Mutational review of a nanobody designed against a DUF4926 protein

The target was a DUF4926 domain-containing protein, and the sequence used may represent just one domain of it. The site lay across several of its beta strands and the adjoining loops, a surface that mixes hydrophobic side chains with glutamates and lysines.

Target sequence: MTFKEFDSVKVKKDYPEYKLKKGSIGAIVECFQKPNEAYLVEFSDSSGEAICTEFFKPYELENVG

Starting nanobody (VHH): QVQLQESGGGLVQPGGSLRLSCAASGFTYEIYAEYWVRQAPEKGLEWVSTIYVEDGSTYYKDSVKGRFTVSRDNAKNTLYLQMNSLKPEDAAQYYCATLVVEDDDLYEYRGQGTQVTVSS

All structures and binding effects described here were predicted by computation, and none is an experimental result. Residues are numbered sequentially along each chain, not by an antibody scheme.

In the starting model, the binder's framework residues G44, L45 and W47 lay along the target's A50 to T53 stretch. CDR1 reached target F32 and L40, CDR2 faced target E30, and CDR3 covered target F32, P35 and F55. Every mutation was made in the binder, and each variant was compared with its parent, the best design at that point.

1. Y59H/L106Y changed a CDR2 tyrosine that rested against target E30 and a CDR3 leucine that touched target F32, P35 and F55. Predicted affinity increased greatly, and this variant became the parent. H59 stayed against target E30 and added a hydrogen bond to it. Y106 kept the leucine's partners, extended to target K34, N36 and A38, and hydrogen-bonded to the backbone of K34 and N36. Both side chains plausibly helped by combining packing with polar bonds, but their shares could not be separated.

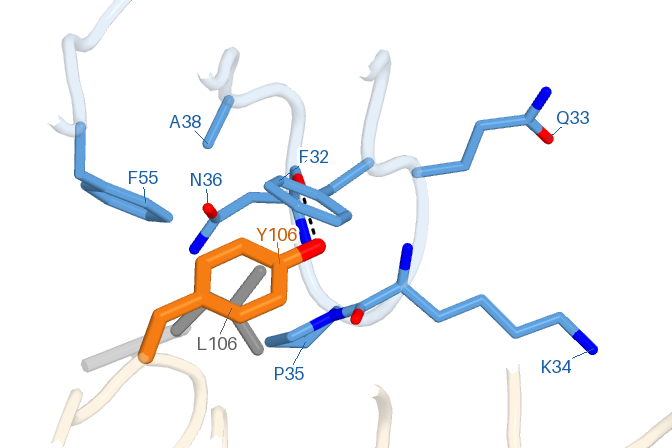
L106Y is shown with the old side chain in gray, the new one in orange and target residues, including F32, K34, P35 and N36, in blue. Dashes in these pictures mark polar contacts in a single prediction; the text goes by what most predictions agree on, which may be fewer bonds.

2. Y52N replaced a CDR2 tyrosine that lay against target E30 and F32 and hydrogen-bonded to E30 and the backbone of target C31. The mutation was predicted to be damaging and was dropped. N52 only grazed target E30 and C31. Although asparagine can donate hydrogen bonds, it was probably too short to make them from here.

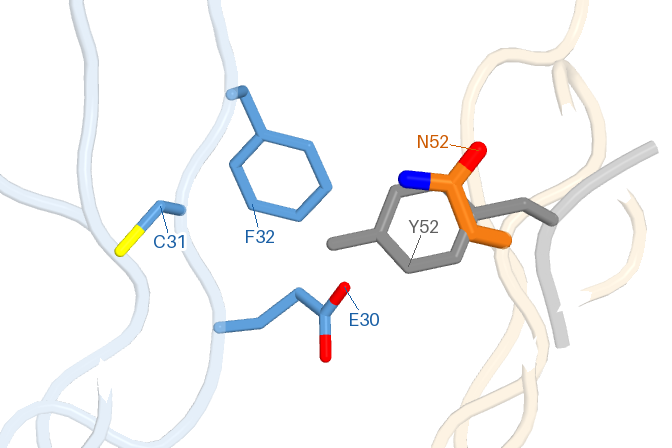
Y52N is shown beside target E30, C31 and F32.

3. Y106I removed the CDR3 ring that sat among target F32, A38 and F55 and bonded to the backbone of the target's K34 to N36 turn. Predicted affinity decreased, so the parent stood. I106 touched target F55 and made a backbone hydrogen bond to target K57, but no longer held the turn. A branched aliphatic side chain apparently could not replace tyrosine's reach and hydroxyl group.

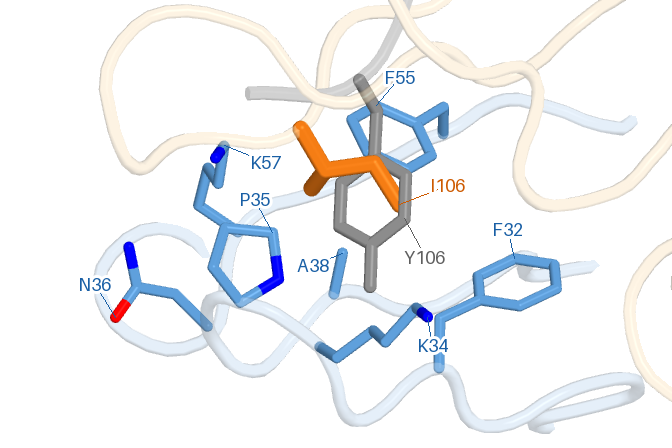
Y106I is shown with target F32, P35, N36, F55 and K57.

4. H59W put a larger ring in place of the CDR2 histidine that touched and hydrogen-bonded to target E30. The result was a large predicted loss, and H59 was kept. The complex could not be modelled reliably, leaving no new contacts to interpret. One possibility is that the indole did not fit where the compact imidazole had met the carboxylate.

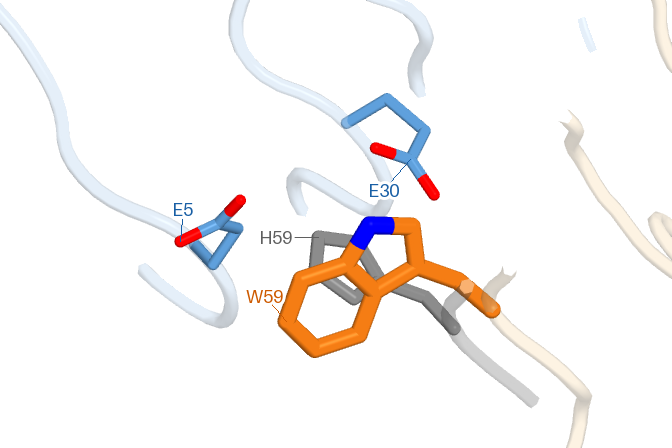
H59W is shown near target E5 and E30.

5. Y35L exchanged the CDR1 tyrosine that leaned on target L40 for a smaller hydrophobic residue. It was predicted to be severely damaging and was not retained. L35 scarcely reached target L40, while binder V37 lost its packing against target T53 and binder W47 its backbone hydrogen bond to that residue. The tyrosine may therefore have both filled space and helped seat the neighbouring framework.

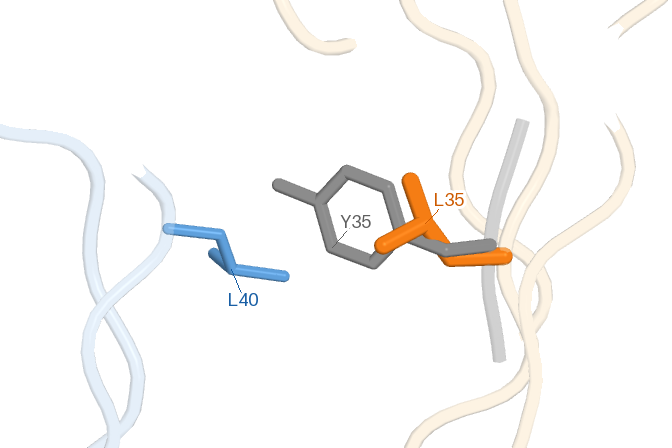
Y35L is shown opposite target L40.

6. Y32D/H59Y replaced a CDR1 tyrosine lying on target F32 and reverted the histidine bonded to target E30. Predicted affinity fell, and neither mutation was kept. D32 only brushed target Q33 and K34, Y59 lay against target E5 and F6 instead of E30, and binder Y52 lost its hydrogen bond to target E30. Disruption around that glutamate was a likely cause, though neither mutation was tested alone.

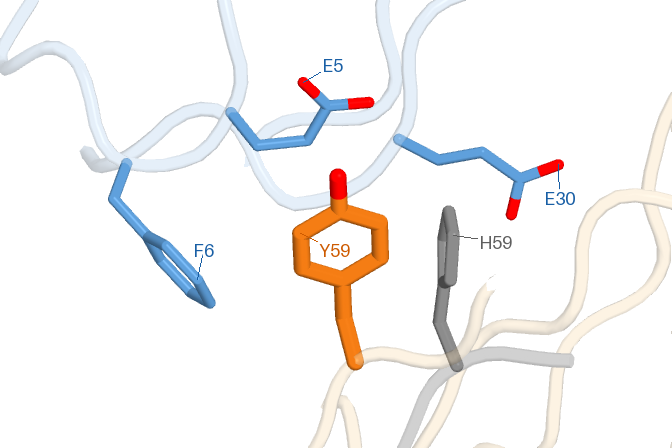
H59Y is shown with target E5, F6 and E30.

7. Y52E introduced an acid where the CDR2 tyrosine had engaged target E30, F32 and the C31 backbone. A predicted loss followed, leaving the parent unchanged. E52 gave up those contacts and placed its negative charge near target E30, and binder T50 lost its hydrogen bond to the same glutamate. Repulsion and the absence of a hydrogen-bond donor probably both contributed.

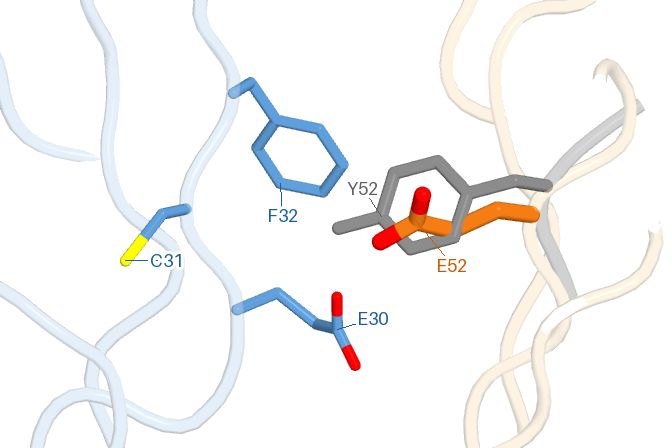
Y52E is shown next to target E30, C31 and F32.

8. L99H/V101W altered CDR3 at a leucine contacting target F32 and F55 and a valine contacting target P35. The pair was predicted to be damaging and was set aside. H99 still met both phenylalanines, and W101 spanned target P35 and N36, but binder D104 lost its backbone hydrogen bond to target N36 and binder V37 came away from target T53. The cost may have come from a polar ring in a hydrophobic patch, from the bulk of tryptophan, or from both.

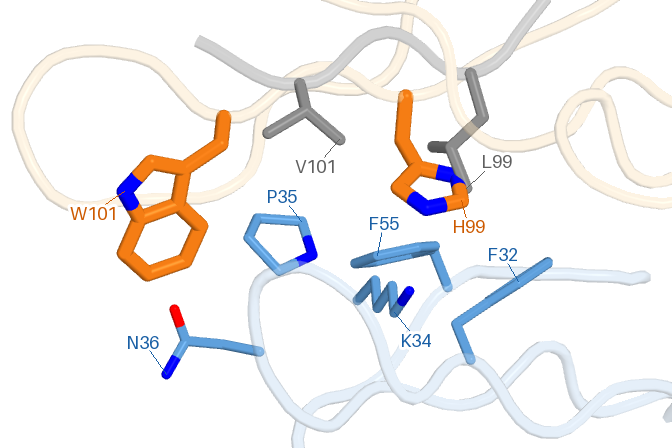
L99H/V101W is shown with target F32, P35, N36 and F55.

9. H59V substituted a small nonpolar residue for the histidine hydrogen-bonded to target E30. Predicted affinity decreased sharply, and the histidine stayed. No dependable binding arrangement emerged, so contacts could not explain the result. Taken with H59W, it suggested that the position needed suitable size and polarity together, since valine cannot donate a side-chain hydrogen bond and tryptophan is much bulkier.

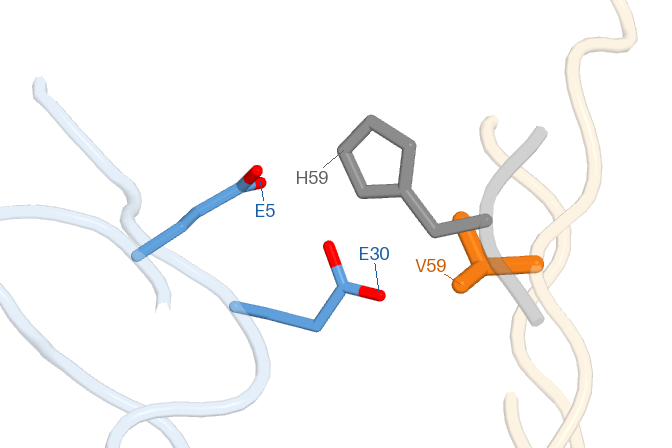
H59V is shown near target E5 and E30.

10. Y32S shortened the CDR1 side chain that rested on target F32. This was predicted to be advantageous, and the variant became the parent. S32 made only marginal contact with target F32, while the adjacent binder A33 settled against it. Removing the ring may have let the loop sit more comfortably. However, the A33 contact had also appeared in variants with predicted losses, so it was an incomplete explanation.

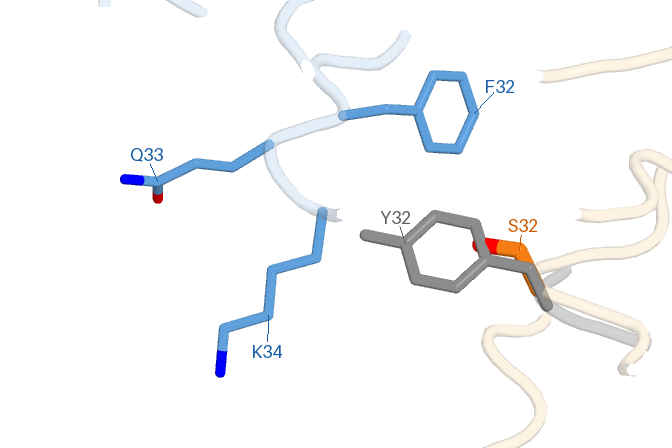
Y32S is shown beside target F32, Q33 and K34.

11. Y52R placed a positive charge at the CDR2 position where tyrosine touched target F32 and hydrogen-bonded to target E30 and the C31 backbone. It brought a predicted gain and was carried forward in the new parent. R52 formed a salt bridge with target E30 while preserving the C31 and F32 interactions, although binder H59 lost a hydrogen bond to target E5. Arginine seemed to supply the reach that asparagine lacked, along with a complementary charge where glutamate had brought a repulsive one.

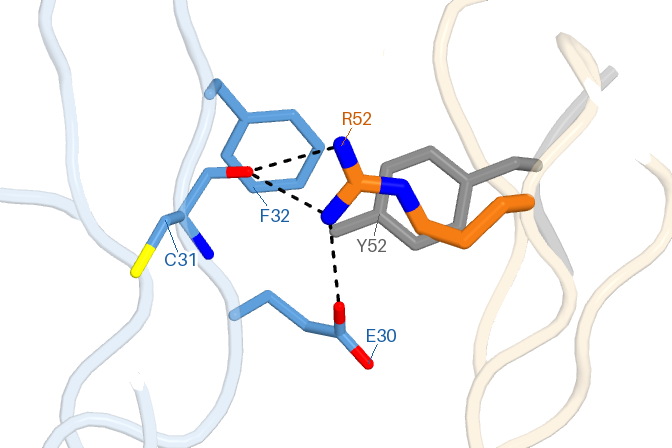
Y52R is shown with target E30, C31 and F32.

12. E34M/E108Q neutralized a CDR1 glutamate with no stable target partner and a CDR3 glutamate close to target E54. The pair was predicted to be tolerated, with no clear change, and the parent was retained. M34 also found no partner, and Q108 only skimmed target E54. Any repulsion relieved there was probably minor.

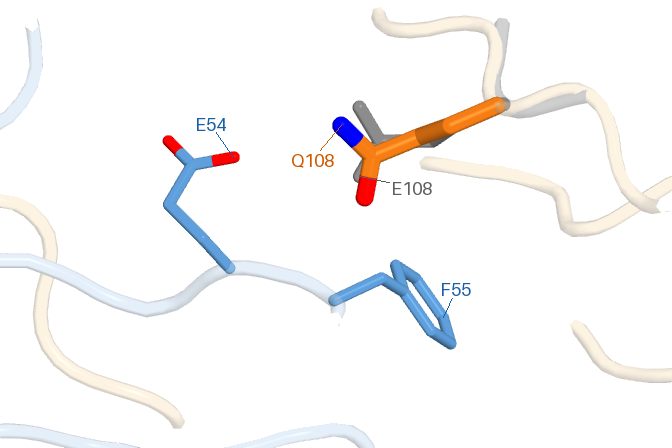
E108Q is shown near target E54 and F55.

13. H59S/Y106Q replaced both the histidine on target E30 and the tyrosine that held target F32, A38 and the K34 to N36 turn. Predicted affinity dropped steeply, and the variant was discarded. S59 still hydrogen-bonded to target E30 but no longer packed against it. Q106 touched target P35 and F55 and bonded to the N36 backbone, while losing target F32, K34 and A38. Hydrogen bonding without the rings' packing appeared insufficient, though the loss could not be assigned to either position.

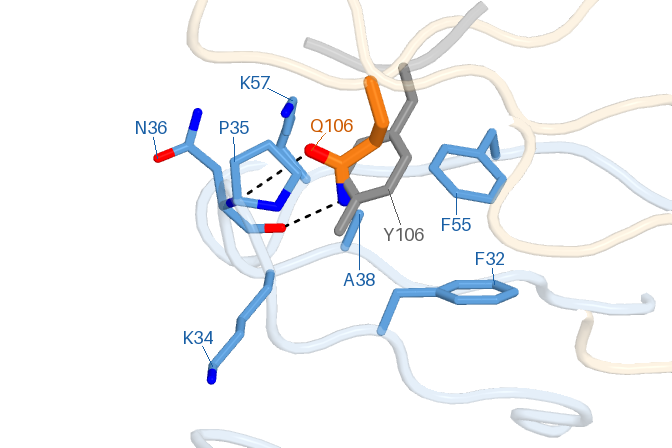
Y106Q is shown among target F32, K34, P35, N36 and F55.

14. E102R reversed the charge of a CDR3 residue that had no persistent contact with the target. Predicted affinity was essentially unchanged, and the mutation was not adopted. R102 likewise stayed out of the interface, which probably explained why its charge mattered little.

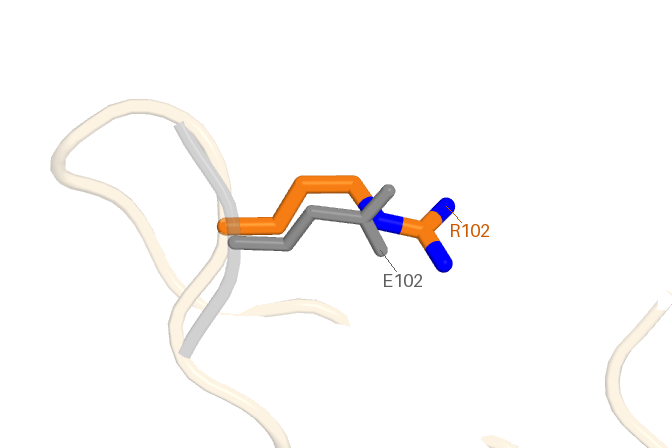
E102R is shown with no target residue close enough to be drawn.

15. D105F swapped the CDR3 aspartate that formed a salt bridge with target K57 for an aromatic residue. The outcome was a predicted loss, so D105 remained. F105 made no lasting target contact, and binder Y106 stopped packing against target K34. A new contact between binder D104 and target P35 apparently did not make up for the missing charge pair.

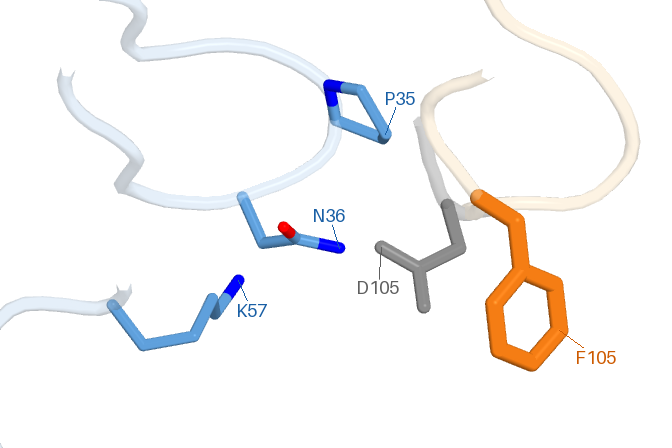
D105F is shown with target P35, N36 and K57.

16. Y35T/Y106D replaced the CDR1 tyrosine on target L40 and F55 and the CDR3 tyrosine on target F32, A38 and the K34 to N36 turn. The combination was predicted to be highly damaging and was not kept. T35 touched target L40 and hydrogen-bonded to target E30, while D106 bonded to target N36 and formed a salt bridge with target K57. Elsewhere, binder G44, T50 and R52 lost interactions with target A50, E30 and F32, respectively. The new polar contacts probably could not offset the missing aromatic packing and this wider disturbance.

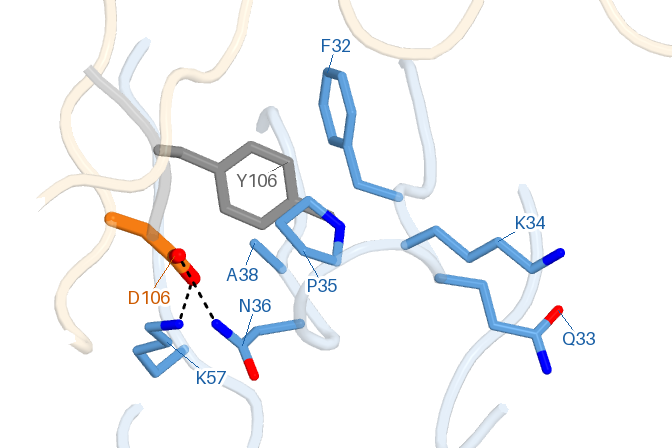
Y106D is shown among target F32, K34, P35, N36 and K57.

The best design overall was variant 11, which carried Y32S/Y52R/Y59H/L106Y. Its predicted affinity was far higher than that of the starting nanobody, and its interface was modelled with confidence.

Final nanobody: QVQLQESGGGLVQPGGSLRLSCAASGFTYEISAEYWVRQAPEKGLEWVSTIRVEDGSTHYKDSVKGRFTVSRDNAKNTLYLQMNSLKPEDAAQYYCATLVVEDDDYYEYRGQGTQVTVSS

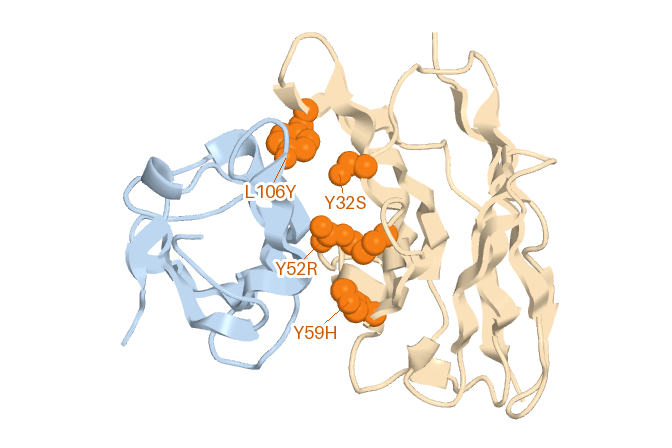
The whole final complex is shown with the target in pale blue, the binder in pale orange and the side chains that differ from the start as orange spheres.

Against this target, the predictions favored surrounding target E30 with hydrogen-bond donors and positive charge from CDR2. Arginine did best at binder position 52, where it also reached target C31 and F32, and histidine was preferred at 59, with binder T50 alongside. They also favored tyrosine at binder position 35, over target L40 and F55, and at 106, where it combined broad packing with bonds to the target's K34 and N36 backbone. Aspartate at binder position 105 suited target K57, and a small serine was preferred to tyrosine at 32. The binder's framework from K43 to W47 met target E49, A50 and T53, and binder K61 paired with target E42, although these positions were never varied.

Charge changes at binder positions 34, 102 and 108 made little predicted difference. The models argued against a short or acidic residue at 52, tryptophan or valine at 59, and phenylalanine at 105. They also disfavored exchanging the binder's aliphatic L99 and V101 together for histidine and tryptophan, and replacing its tyrosines at 35 and 106 with smaller, nonaromatic side chains.